Scientist: The target is a DUF2188 domain-containing protein from Erythrobacteraceae, possibly just one domain of it: MHQYCLVTRDAGGKQVAEIEFECLSIAGALDKAKTRLRGSKAELYEDGRPVCSMELVAHTGAWLIGSP

The starting nanobody, numbered sequentially along its chain, is: QVQLVESGGGLVQAGGSLRLACIASGRTSSIDAMAWFRQAPGKEREFVAAIVFSDGFLYYGESVKGRFTISRDNAKNTVYLQMNRLKPEDTAVYFCAAELDADGEPLEPSDYDFWGQGTQVTVSS

Folding the sequences together gives this model.
Amino acid sequence: MHQYCLVTRDAGGKQVAEIEFECLSIAGALDKAKTRLRGSKAELYEDGRPVCSMELVAHTGAWLIGSP
Amino acid sequence: QVQLVESGGGLVQAGGSLRLACIASGRTSSIDAMAWFRQAPGKEREFVAAIVFSDGFLYYGESVKGRFTISRDNAKNTVYLQMNRLKPEDTAVYFCAAELDADGEPLEPSDYDFWGQGTQVTVSS
């Protein structure tokens, strides 16, 4: 069980919110994030360490997962 | 029908701490999210923190990150807001809110169905 944090940002890069939750793995954390996030960008942290970036591709509902 | 009652507000010096509680009563089994919002005089209601019961997500506004912690008791009728390292800009009326069917990010007042009357928090410099 790991502590995850999502830092969400608007299209202009301004931080909107911080989301904390627990999950067993990064894959599970990404699945949970995709079902809940409505913003366009987020950064994922595991136990305080950066893991990846997430960006919603306009018009598709698909997320791009990138480096931190 | 859900009723929310806040407690724990008061006057505290900057750097201090307060713990707010929100007790839900009535038909509470259908509540899926509870949140804290705040409103300072002349300003719009600002999101502070939320907890979504179905997935365990804790949401924090940018201005309170790392200083405030939202939590829920084991009976699941009470939500707390632990406020540490308080600043004068945290002065506001703090409102508890509840939503029966949380969909998406619960960051806006319009997401919430039920509201408490608010509790005043005043942080002196």
């Amino acid at each position: 069980m790991h502590q995850y944090c999502l830092v969400t940002r608007d299209a202009g890069g301004k931080q909107v919110a911080e989301i904390e939750f627990e999950c067993l793995s990064i894959a599970g954390a990404l699945d949970k994030a995709k079902t809940r996030l409505r913003g366009s960008k987020a950064e994922l942290y595991e136990d305080g360490r950066p893991v990846c970036s997430m960006e919603l591709v306009a018009h598709t509902g698909a997320w791009l997962i990138g480096s931190p | 029908q859900v009723q929310l009652v806040e407690s724990g507000g008061g006057l505290v010096q900057a750097g201090g701490s307060l713990r707010l509680a929100c007790i839900a009563s009535g038909r509470t089994s259908s509540i899926d999210a509870m949140a804290w919002f705040r409103q300072a005089p002349g300003k719009e209601r600002e999101f502070v923190a939320a907890i979504v019961f179905s997935d365990g997500f804790l949401y924090y506004g940018e201005s309170v990150k790392g200083r405030f912690t939202i939590s829920r008791d084991n009976a699941k009728n009470t939500v707390y807001l632990q406020m540490n390292r308080l600043k004068p800009e945290d002065t506001a009326v703090y409102f508890c809110a509840a939503e029966l069917d949380a969909d998406g990010e619960p960051l806006e007042p319009s997401d919430y169905d039920f509201w408490g009357q608010g509790t005043q928090v005043t942080v002196s410099s």

All structures and binding effects here are model predictions, so experiments might show something different.

Is the E105D variant worse at binding than the starting design?

Colleague: No, it's predicted to be better, and becomes the working design. In the binder's CDR3, E105 lies against target L37 and R38 and hydrogen-bonds to R38's backbone. The shorter aspartate keeps only the packing against R38. Meanwhile, binder D103 and G104 form backbone hydrogen bonds with R38, giving up a salt bridge to R38 and a bond to R36, respectively. The shorter acid may let CDR3 settle more comfortably against this target loop.

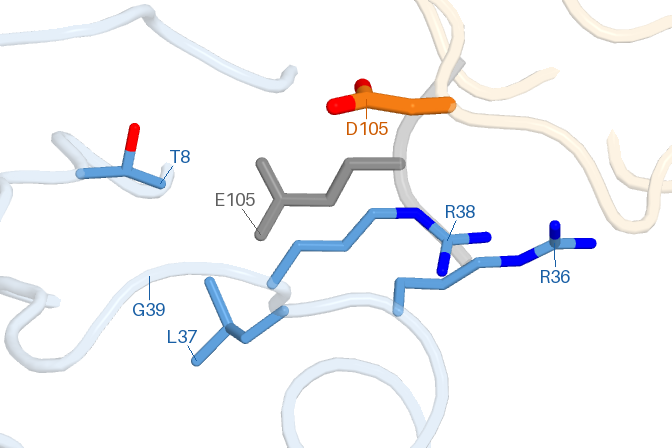
E105D near target R36, L37 and R38, with the old side chain gray, the new one orange and target residues blue. Throughout, dashed lines are the polar contacts of just the one model drawn; the text counts only contacts that most of the models share.

Scientist: Is the L107I variant a weaker or stronger partner for the target?

Colleague: Weaker, the predictions suggest, so leucine stays. This CDR3 residue rests against A17 on the target's strand. Isoleucine meets V16 instead, and binder G104 loses its bond to R38. Both side chains are hydrophobic, but branching nearer the backbone may fit less well here.

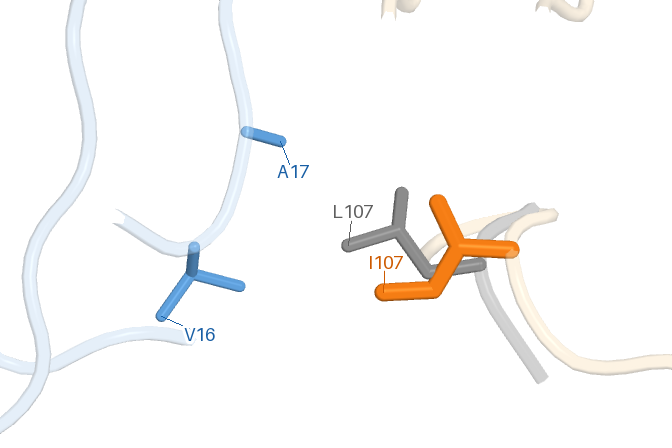
L107I beside target V16 and A17.

Scientist: What's your verdict on D55S/F57R/L58D: a help, a hindrance or neither?

Colleague: A large predicted hindrance, and it's dropped. In the working design's CDR2, D55 forms a salt bridge with target R36, F57 nestles among I19, F21, K32 and R36, and L58 pairs backbones with E20. The variant has no reliable placement, so its contacts are unknown. Arginine near K32 and R36, or aspartate near E20, could cause repulsion, but the mutations can't be judged separately.

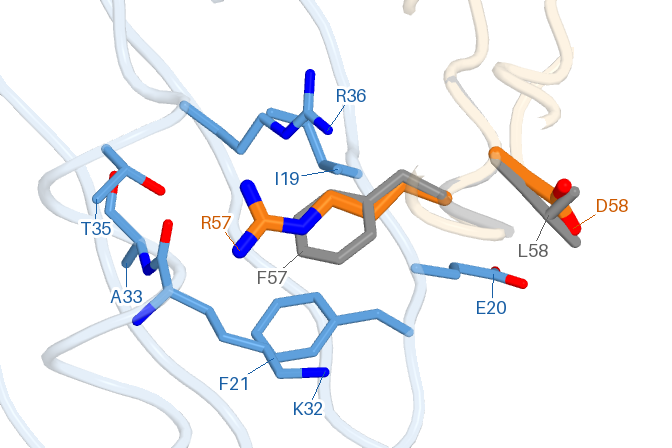
F57R/L58D laid onto the earlier design's pose, near target I19, E20, F21, K32 and R36.

Scientist: Suppose L100V/D105E/L107V were introduced. What would happen to binding?

Colleague: It's expected to weaken greatly, so none of these CDR3 mutations is kept. Position 100 has no lasting contact either way. The restored glutamate at 105 meets target T8 and L37 rather than R38, and V107 only grazes V16 and A17. Binder D103 regains its salt bridge with R38, while G104 loses its bond there. Undoing E105D and shrinking L107 could both contribute.

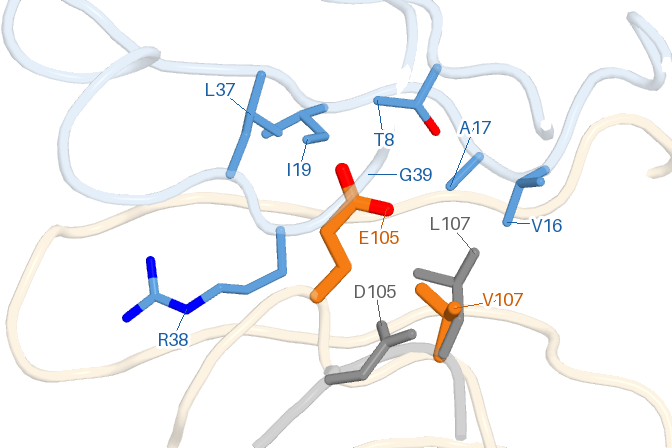
D105E/L107V near target T8, V16, A17, L37 and R38, with the old binder laid onto the new pose.

Scientist: Does F57M bind worse than the working design?

Colleague: No, they're comparable in the predictions, and F57 stays. Methionine keeps the contacts with target I19, F21 and R36 but loses K32, while binder V52 comes to rest against R36. A flexible hydrophobic chain can apparently substitute for the ring between the target's strand and helix.

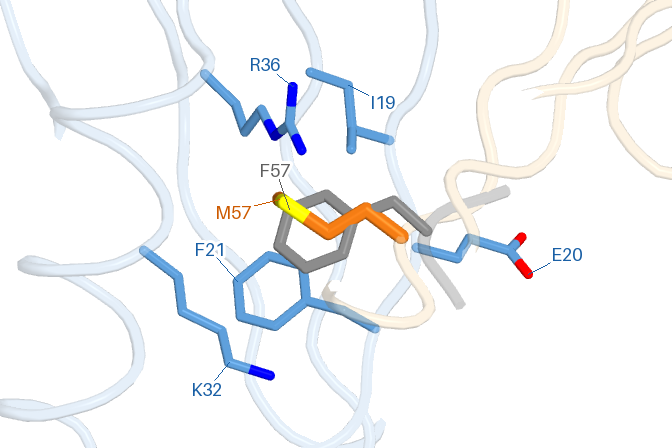
F57M among target I19, F21, K32 and R36.

Scientist: Does L107T make a weaker or stronger partner?

Colleague: Much weaker, as modelled, so we keep leucine. Threonine only brushes target A17, which leucine sits firmly against. It's shorter and more polar, and like isoleucine and valine it branches near the backbone. I infer that this spot suits leucine's shape and hydrophobic reach.

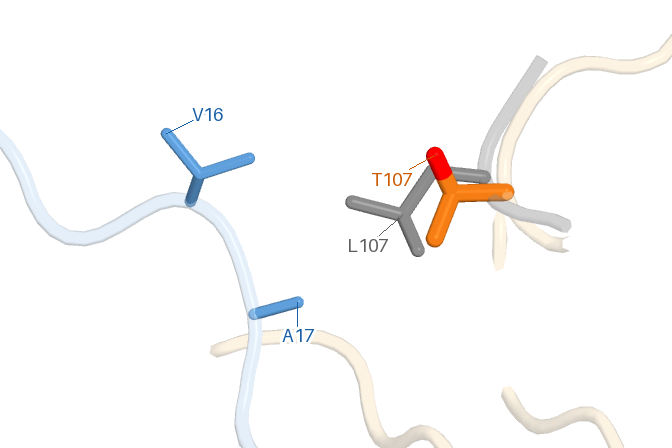
L107T next to target V16 and A17.

Scientist: Would you call A102Y a help, a hindrance or neither?

Colleague: A predicted hindrance, and it isn't kept. Alanine at this CDR3 position has only glancing contact with target R36, and tyrosine does no more. Neighboring D103 loses its backbone bond to R38, so the large ring may disturb the loop without adding useful packing.

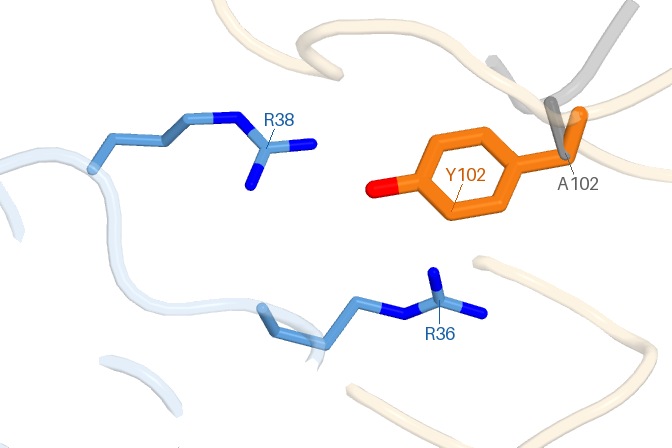
A102Y near target R36 and R38.

Scientist: Suppose we put in A102L instead. What would happen?

Colleague: Probably little change in predicted binding, so alanine stays. Leucine loses even that faint touch on target R36, while binder D55 gains packing against R36. Size alone therefore doesn't explain the tyrosine result, though neither larger side chain finds anything to grip.

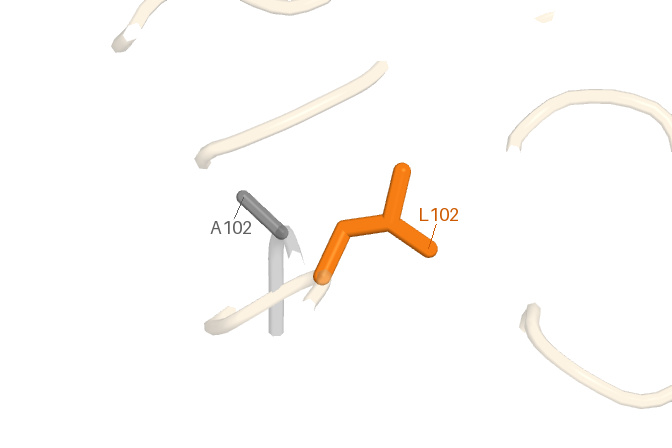
A102L, with no target residue close enough to be drawn.

Scientist: Is D55Y/Y59Q/G104F worse at binding than the working design?

Colleague: Yes, it's predicted to be far worse, and is set aside. The mutations replace D55, which pairs with target R36; Y59, a CDR2 residue lying against I19; and G104, whose backbone bonds to R38. No dependable arrangement of the complex emerges. The new rings at 55 and 104 might crowd the interface, but I can't single out a cause.

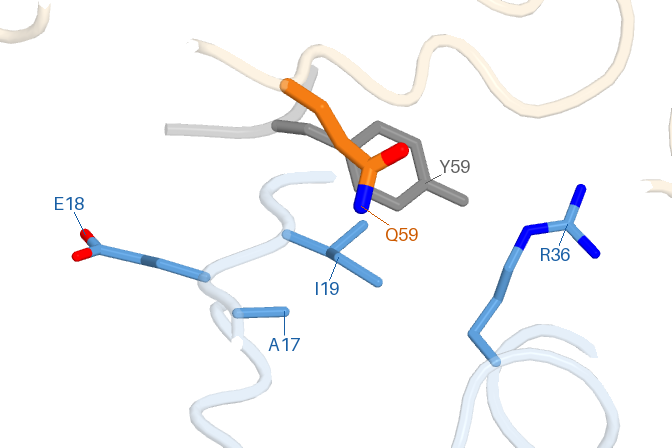
Y59Q near target A17, E18, I19 and R36.

Scientist: Is D55Q/L58R/Y59Q a weaker or stronger partner?

Colleague: Apparently neither, going by the predictions, so the working design stands. Q55 gives up the salt bridge with target R36 and just skims F21 and K32. R58 keeps the backbone pairing with E20, lies against that residue and forms a salt bridge with E22. Q59 still meets I19 and adds a hydrogen bond to R36.

However, binder Y60 loses its backbone pairing with target E18, binder E62 leaves Q15, and D103 loses its bond to R38. Gains and losses may cancel. Y59Q is evidently tolerable in this company.

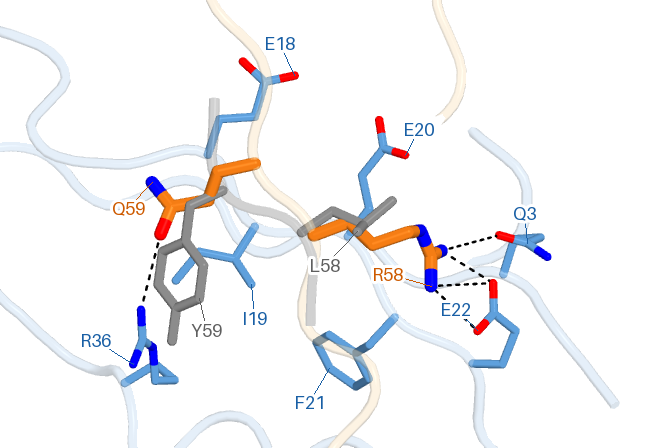
L58R/Y59Q near target I19, E20, E22 and R36.

Scientist: And your verdict on F57L: help, hindrance or neither?

Colleague: A hindrance to computed binding, so phenylalanine remains. Leucine touches the same target residues, I19, F21, K32 and R36, so the contacts don't explain the loss. Since methionine is tolerated, reach or shape may matter more than aromaticity.

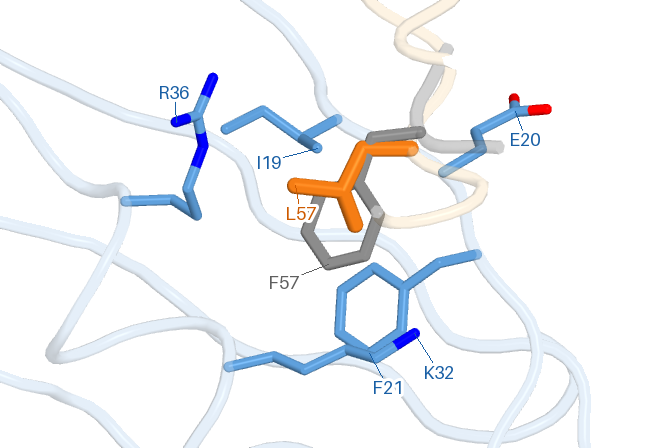
F57L surrounded by target I19, F21, K32 and R36.

Scientist: Suppose D55G were introduced. What would that do to binding?

Colleague: It would likely improve greatly, and this prediction makes it the working design. The salt bridge with target R36 disappears, and glycine only lightly meets K32. But binder V52 now presses against R36, and Y59 hydrogen-bonds to it. Removing the side chain may let CDR2 sit better against the helix, or allow a backbone shape other residues find difficult. An exposed salt bridge can be worth little, since water competes for both charges.

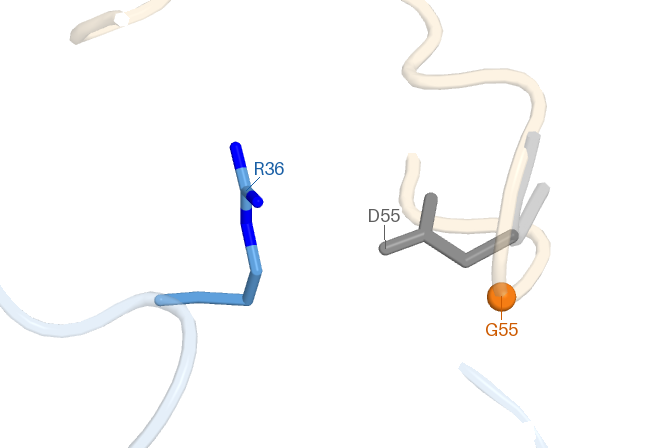
D55G beside target R36.

Scientist: Is F53I worse at binding than this working design?

Colleague: No, the two are predicted to be comparable, and F53 stays. Neither side chain at this CDR2 position engages the target consistently, which may explain the tolerance. Binder G55 gains a backbone hydrogen bond to target K32, without a clear benefit.

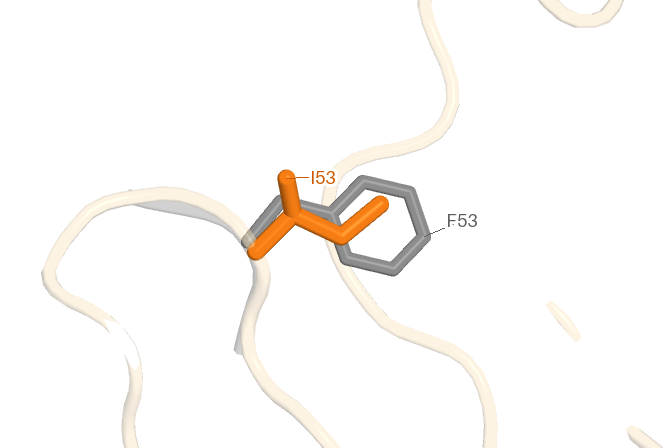
F53I, with no target residue near enough to show.

Scientist: Does G56N/P109E/Y112F give a weaker or stronger partner?

Colleague: Stronger, according to the predictions, and all three are carried forward. In CDR2, N56 only skirts target E20 and F21, as glycine does. CDR3 positions 109 and 112 make no persistent contact before or after.

The contact changes lie elsewhere. Binder G55 and G104 gain backbone bonds to target K32 and R36, respectively, and L58 settles against E20. Binder Y60 loses its pairing with E18, E62 leaves Q15, and A102 loses a backbone bond to R36. The effect may come through loop shape, but no single mutation can take the credit.

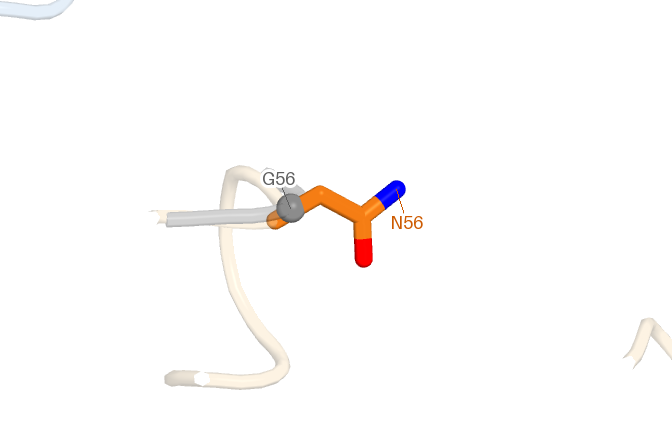
G56N, with no target residue within drawing range.

Scientist: How would you judge G55I/L58I/D105E: help, hindrance or neither?

Colleague: A severe hindrance in the predictions, so it's discarded. Beforehand, G55's backbone bonds to target K32, L58 pairs with and lies against E20, and D105 now rests on A17. Afterwards, the binder can't be placed with any certainty. Reversing the favorable changes at 55 and 105, by adding side-chain length, is a plausible cause, though L58I could contribute too.

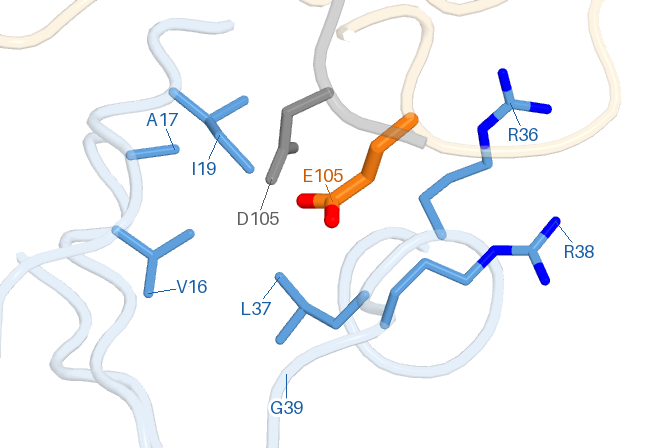
D105E near target A17, R36, L37 and R38.

Scientist: Suppose D103E went into the binder. What would happen?

Colleague: Probably very little, as computed, so aspartate stays. D103 in CDR3 has only marginal contact with target R38, while glutamate makes a backbone hydrogen bond with it. The charge is unchanged, and the added bond brings no evident advantage.

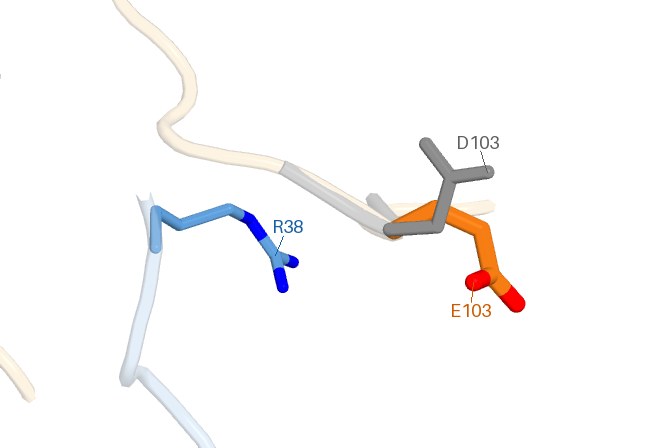
D103E beside target R38.

Scientist: Which design is best overall, and what does this target want from a binder?

Colleague: The best carries D55G/G56N/E105D/P109E/Y112F. It's predicted to bind far better than the start, with a confidently modelled interface: QVQLVESGGGLVQAGGSLRLACIASGRTSSIDAMAWFRQAPGKEREFVAAIVFSGNFLYYGESVKGRFTISRDNAKNTVYLQMNRLKPEDTAVYFCAAELDADGDPLEESDFDFWGQGTQVTVSS

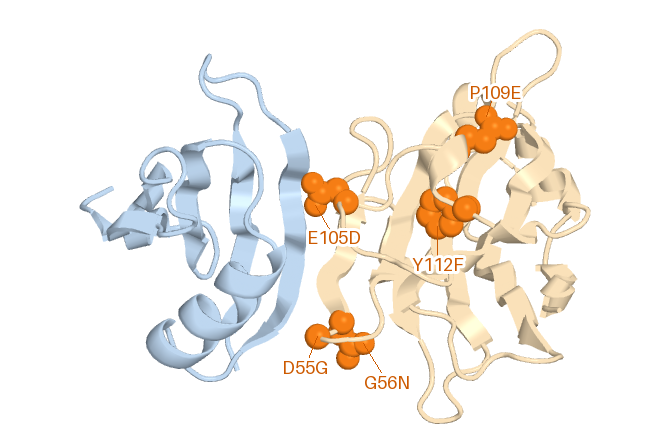
The whole final complex, with the target pale blue, the binder pale orange and side chains that differ from the start as orange spheres.

The predictions favor a binder that follows the target's strand around E18 to F21 while reaching the helix at K32 and R36. CDR2 carries much of this. Position 57 wants phenylalanine, or methionine, against I19 and F21. L58 supplies backbone pairing with E20, Y59 meets I19 and hydrogen-bonds to R36, and V52 rests against R36. Glycine is preferred at 55, even at the cost of a salt bridge. In the framework, Y60 lies against target E20 and K65 forms a salt bridge with E18, although binder E62 brings a like charge close to E18.

In CDR3, the predictions favor the shorter acid at 105 and retaining G104, whose backbone bonds to R36. Leucine is the best residue tried at 107, though it isn't among the final design's main contacts. They argue against isoleucine or threonine at 107, leucine at 57 and tyrosine at 102. Fit appears to matter more on this surface than simply adding salt bridges or hydrogen bonds.